The site on Varpa_2087, a bacterial UPF0310 protein, asks a helical binder to grip a surface made mostly of loops. One glycine-rich loop offers exposed backbone between Met80 and Phe84, another presents Val54 and Phe55, and His31 also lies within the site. Beside these, a helix carries the oppositely charged Glu13 and Arg17, so a partner has to cover nonpolar groups while accommodating polar ones. All structures and outcomes here are computed, and none has been tested by experiment.

Target sequence: MAQRNWIAVASAEHARRGRDHRPLGFMQVGHGKLGPLKRIAAGDRVAYYSPATVFGGTDKLQSFVSIGIVLPGEPYEFDMGGGFIPWRRDVSYAASHEAPIAPLIEHLAFIETPKQWGYKFRFGMFDVTDADMALIARTMKADLKMLAL

Starting binder, a 94-residue minibinder: SSEEKNEEVKKEVEKAKSNKEAAKILADALDAAHAAKDKELQKQLVKLIKEAVKESDKPEELIAMLRKAAAGMTNIAAKDLLLFVADILMDDLQ

In the starting model, binder helix 5 lies across the site, with Leu81, Phe84, Val85 and Ile88 facing the target. Helix 3 meets the glycine-rich loop, and Arg67 on helix 4 reaches target Phe55. Both chains have a Phe84, so its owner is always specified. All substitutions are in the binder.

Trial 1, E12K/I25V/E55K/M65E, gives a predicted gain over the starting design. These positions, spread over helices 1 to 4, have no lasting contact with the target before or after, so contacts do not explain the result. Altered surface charge or internal packing may contribute, but no single substitution can be credited. All four are carried forward in the current lead.

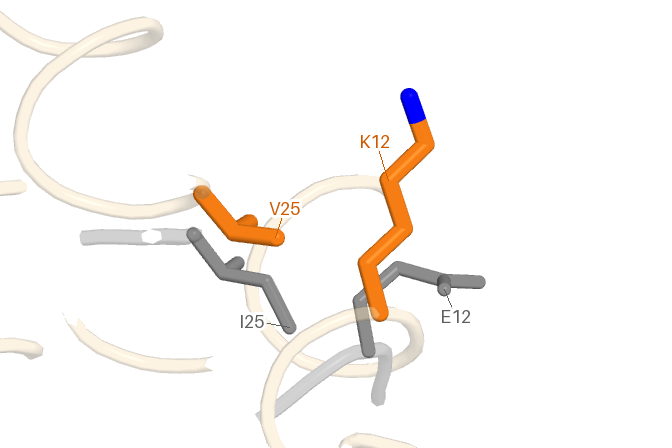
E12K and I25V, with old side chains in gray and new ones in orange; target residues, blue in these close-ups, are too distant to appear here. The close-ups each come from a single predicted structure, whose polar contacts are dashed; the text counts only contacts that most of the models share.

Trial 2, L81I/F84Y/I88W/M90L, brings a large predicted loss, and the model cannot place the binder with confidence. In the current lead, binder Leu81 rests against the glycine-rich loop, binder Phe84 and Ile88 both meet target His31 and Phe84, and Met90 touches target Phe55. The substitutions move a branch point, add a hydroxyl and introduce a bulky indole along one helix. They may spoil a close fit despite remaining largely hydrophobic, though their effects cannot be separated.

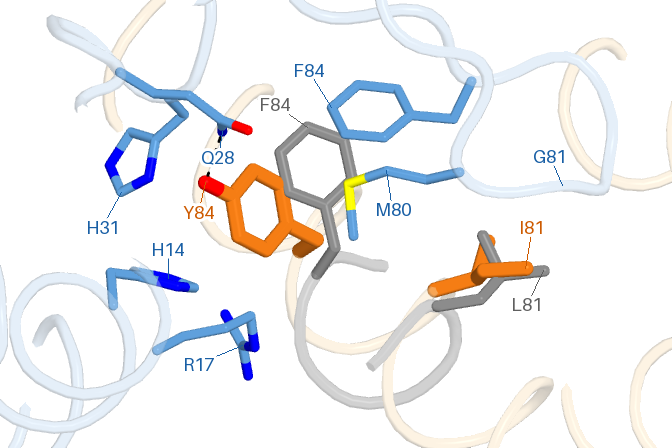
F84Y and L81I, with target residues including His31, Met80, Gly81 and Phe84.

Trial 3, K50R/L81K/F84Y, also produces a large predicted loss. Binder Lys50 and Leu81 both lie against target Phe84 in the current lead, whereas the variant has no reliable pose. Lysine at 81 would bring a charge into a nonpolar contact, which is usually costly. Tyr84 is shared with trial 2, making it a suspect, but it is never tested alone.

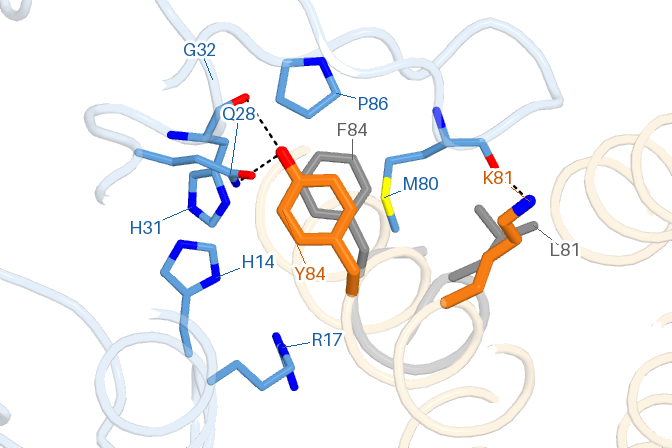
F84Y and L81K, with target residues including Arg17, His31 and Met80.

In trial 4, Q42H/V46W/R67W, the result is a large predicted loss with no dependable placement. In the current lead, Gln42 grazes target Gly81 and Gly82, Val46 sits against target Gly82 and Phe84, and Arg67 lies on target Val54 while hydrogen bonding to the Phe55 backbone. Tryptophan may be too large for the space valine fills, and is unlikely to reproduce arginine's long, flexible reach.

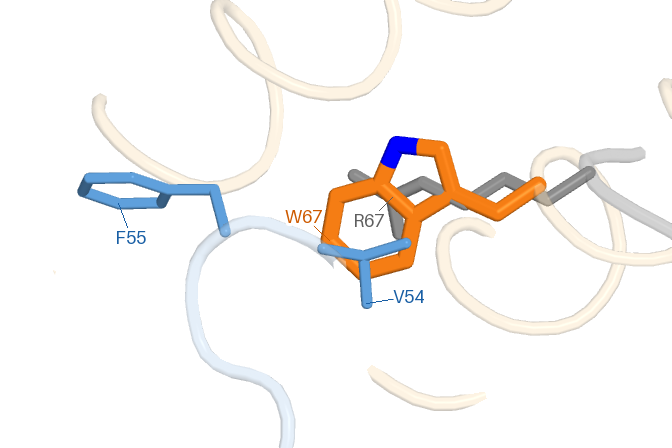
R67W beside target Val54 and Phe55.

Trial 5, D80Y/F84A/D91F, leads to a large predicted loss, again leaving the pose unresolved. Alanine removes the binder ring that contacts target His31, Met80, Phe84 and Pro86. The other substitutions remove Asp80, next to target Arg17, and Asp91, which hydrogen bonds to target His31 in the current lead. Aromatic groups added at the flanks apparently cannot make up for what is taken away.

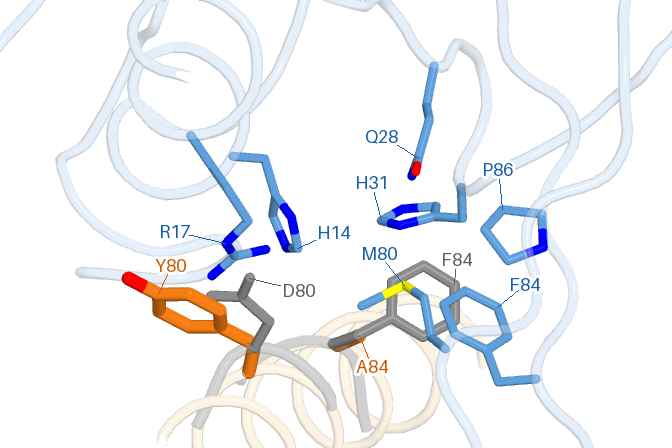
F84A and D80Y, with target residues including Arg17, His31, Met80 and Phe84.

Trial 6, L83A/L89V/M90Q, yields a predicted gain. On helix 5, Ala83 only brushes target Glu13 where leucine lay against it, Gln90 keeps methionine's contact with target Phe55, and position 89 stays out of steady contact. Elsewhere, binder Gln42 gains a hydrogen bond to the target Gly82 backbone, and Lys43 reaches target Gly83. Binder Lys50 leaves target Phe84, Leu81 leaves target Met80, and Asp91 loses its hydrogen bond to target His31. Less hydrophobic bulk at the edge may let the binder settle differently, although the cause is not isolated. All three substitutions join the current lead.

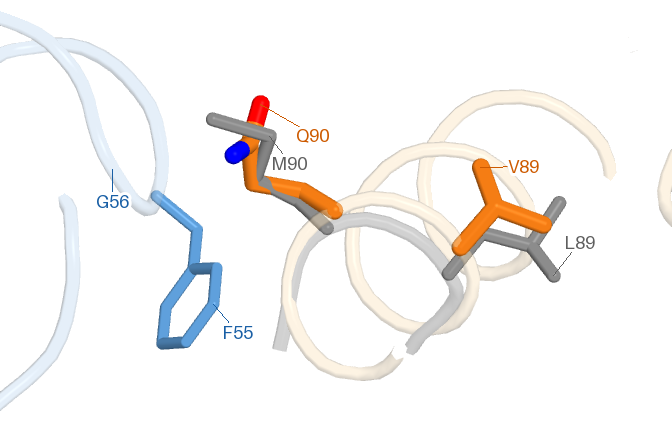
M90Q and L89V, with target Phe55 and Gly56.

Trial 7, Q42K/L81A/Q90N, returns a large predicted loss and no trustworthy pose. It replaces the glutamine bonded to target Gly82, trims the leucine covering target Gly81 and Phe84, and shortens the side chain touching target Phe55. Weakening both loop contacts at once is a plausible explanation.

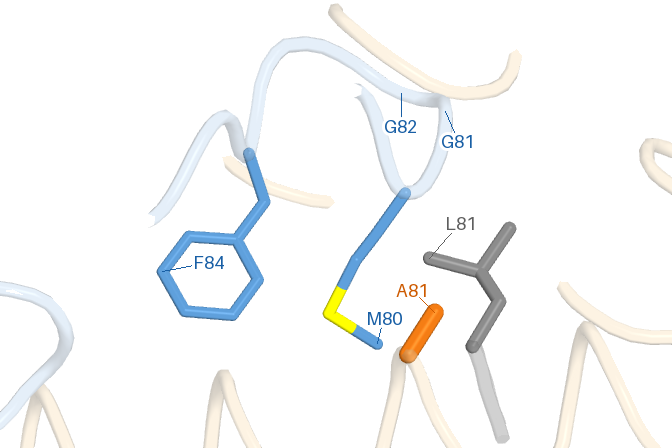
L81A, with target Met80, Gly81, Gly82 and Phe84.

For trial 8, K43R/R67K/L81M/F84H, the outcome is a large predicted loss, with the binder's position uncertain. The substitutions look conservative, yet each alters an existing contact. Binder Lys43 and Leu81 lie on the glycine-rich loop, Arg67 bonds to the target Phe55 backbone, and binder Phe84 meets target His31, Met80 and Phe84. Histidine is smaller and more polar than phenylalanine, and lysine lacks arginine's broad hydrogen-bonding group. Preserving general chemical class seems insufficient here.

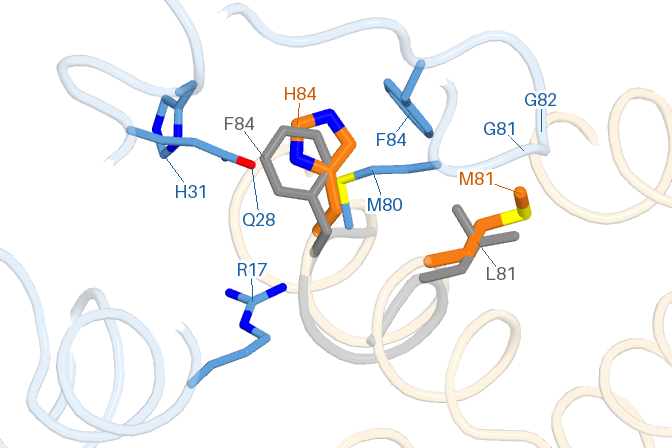
F84H and L81M, laid onto the earlier design's pose, with target residues including His31, Met80 and Phe84.

Trial 9, F84L alone, gives a predicted loss. Binder Leu84 still touches target Met80 and Phe84 but no longer reaches His31, and binder Ile88 loses its His31 contact too. This isolated substitution suggests that hydrophobicity does only part of the job, with the flat, longer phenyl ring better able to span the patch.

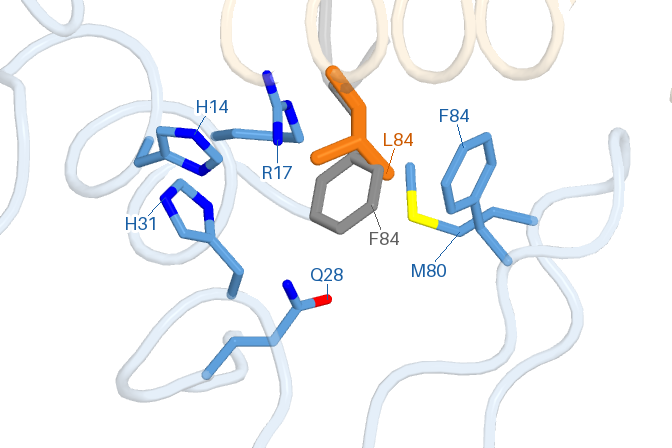
F84L, with target residues including His31, Met80 and Phe84.

Trial 10, A71D, delivers a predicted gain. Neither alanine nor aspartate at this helix 4 position touches the target consistently, so the contacts offer no explanation. A longer-range electrostatic effect is possible but unproven. Asp71 becomes part of the current lead.

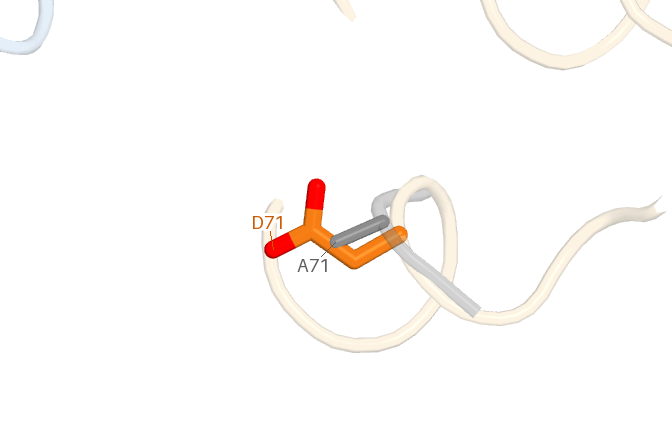
A71D, with no target residue near enough to draw.

Trial 11, T74K, results in a predicted loss. This binder loop position makes no stable target contact in either form, yet binder Gln42 loses its hydrogen bond to target Gly82, and Leu81 loses its contact with the same glycine. The loop may help position the helices on either side, which would let a substitution act indirectly.

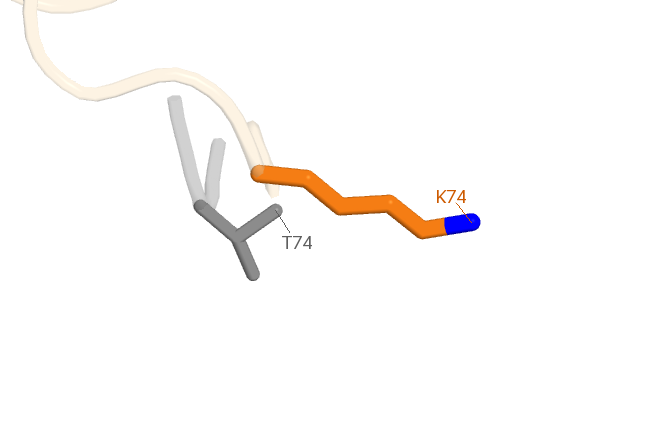
T74K, with no target residue within drawing distance.

Trial 12, Q44L, leaves the prediction essentially unchanged. Position 44 on helix 3 stays clear of the target with either side chain, so the added hydrophobic surface has no evident partner there. The current lead keeps glutamine.

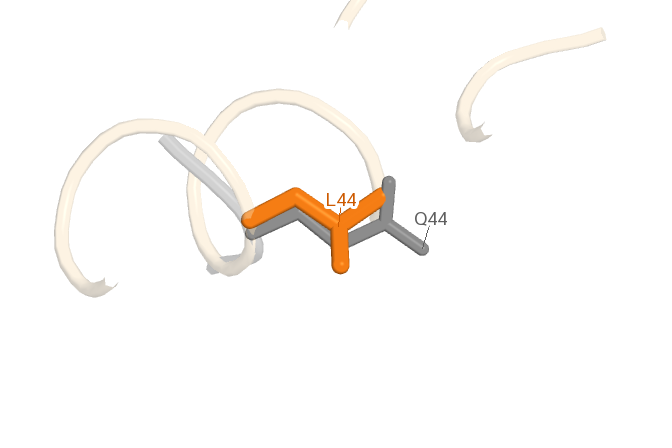
Q44L, with no target residue close enough to show.

Trial 13, K39V/F84M/Q90W/Q94L, incurs a large predicted loss. Val39 gives up lysine's salt bridge to target Asp79, and binder Met84 keeps target Met80 but loses His31 and Phe84. Trp90 touches target Phe55 and Gly56, while Leu94 drops glutamine's faint contact with Gly56. Binder Asp71 also ends up near target Glu13, a like charge. The wider contact at the edge seems unable to offset these changes.

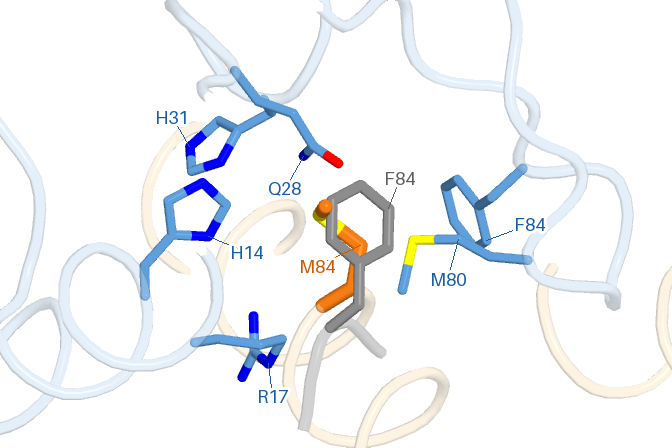
F84M, with target residues including His31, Met80 and Phe84.

Trial 14, K43R/V46S/F84N/I88Y, shows a large predicted loss, and no convincing pose emerges. In the current lead, Lys43 lies along target Gly82 and Gly83, while binder Val46, Phe84 and Ile88 all contact target Phe84. Serine and asparagine would leave that ring with smaller, polar neighbors, and tyrosine may crowd it. Any of the substitutions could contribute.

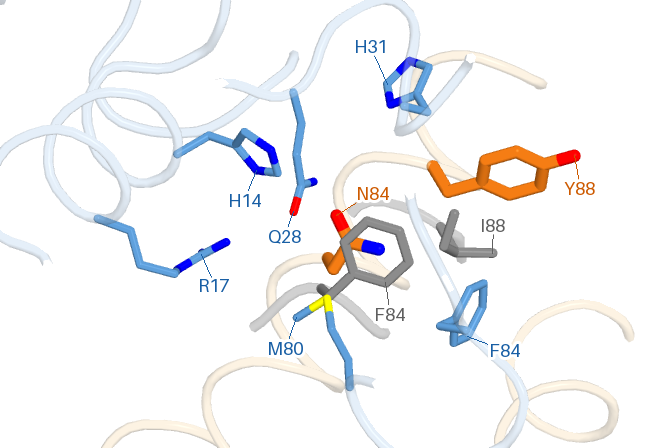
F84N and I88Y, with target residues including His31, Met80 and Phe84.

Trial 15, D28S/F84E/V85T/D91S, comes out as a predicted loss. Binder Glu84 still touches target Met80 and Phe84, and forms a hydrogen bond to His14 and a salt bridge to Arg17, but loses His31. Thr85 only skims target Phe84, Ser91 retains target Phe55, and position 28 remains out of contact. Binder Gln42 loses its bond to target Gly82, while Lys43 and Ile88 lose target Gly83 and His31, respectively. The new polar interactions may cushion the change, but apparently do not repay the lost contacts.

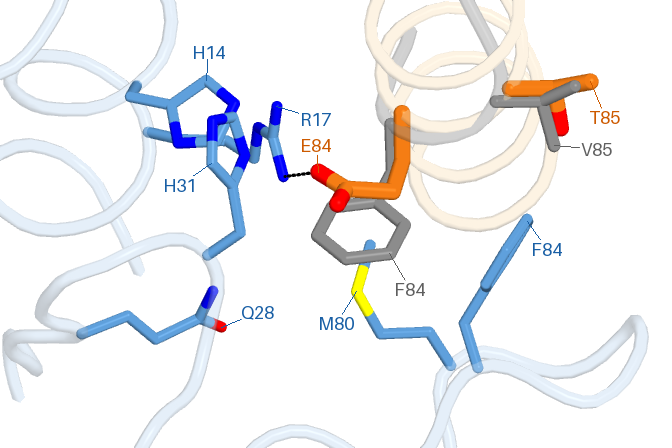
F84E and V85T, with target residues including His14, Arg17, Met80 and Phe84.

The best design overall is the one from trial 10, carrying E12K/I25V/E55K/M65E/A71D/L83A/L89V/M90Q. It represents a large predicted gain over the start, and its interface is modelled with confidence.

Final sequence: SSEEKNEEVKKKVEKAKSNKEAAKVLADALDAAHAAKDKELQKQLVKLIKEAVKKSDKPEELIAELRKAADGMTNIAAKDLLAFVADIVQDDLQ

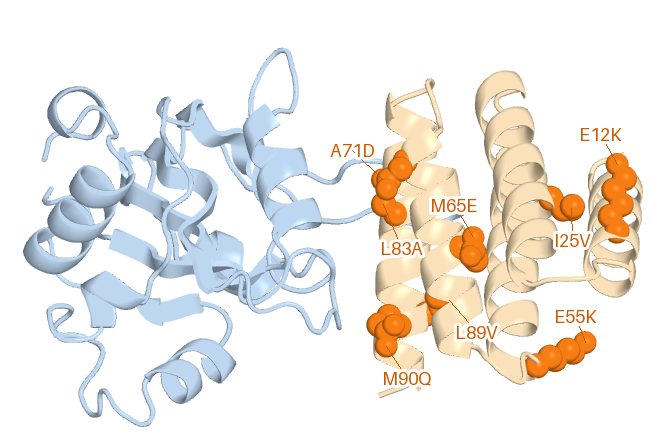
The final complex, with the target in pale blue, the binder in pale orange and side chains that differ from the start as orange spheres.

For this target, the predictions favor phenylalanine at binder position 84, spanning target His31, Met80 and Phe84. Around it they favor aliphatic side chains of moderate size, with binder Val46, Leu81, Val85 and Ile88 enclosing target Phe84. The support for position 84 is most direct, since the others are varied only in combination.

At the rim, the favored model uses polar side chains with specific partners. Binder Lys39 pairs with target Asp79, and Asp80 with target Arg17. Binder Gln42 and Arg67 hydrogen bond to the backbones of target Gly82 and Phe55, respectively, and Lys43 lies along the glycine-rich loop. Binder Asp87, Gln90 and Asp91 border target Phe55, although Asp87 remains near the like-charged target Glu13.

The predictions argue against replacing the central phenylalanine, against combinations that put bulky, very small or polar residues in the surrounding cluster, and against lysine at binder loop position 74. The predicted gains all come from the periphery or from positions without steady target contact, with the central cluster's side chains left in place.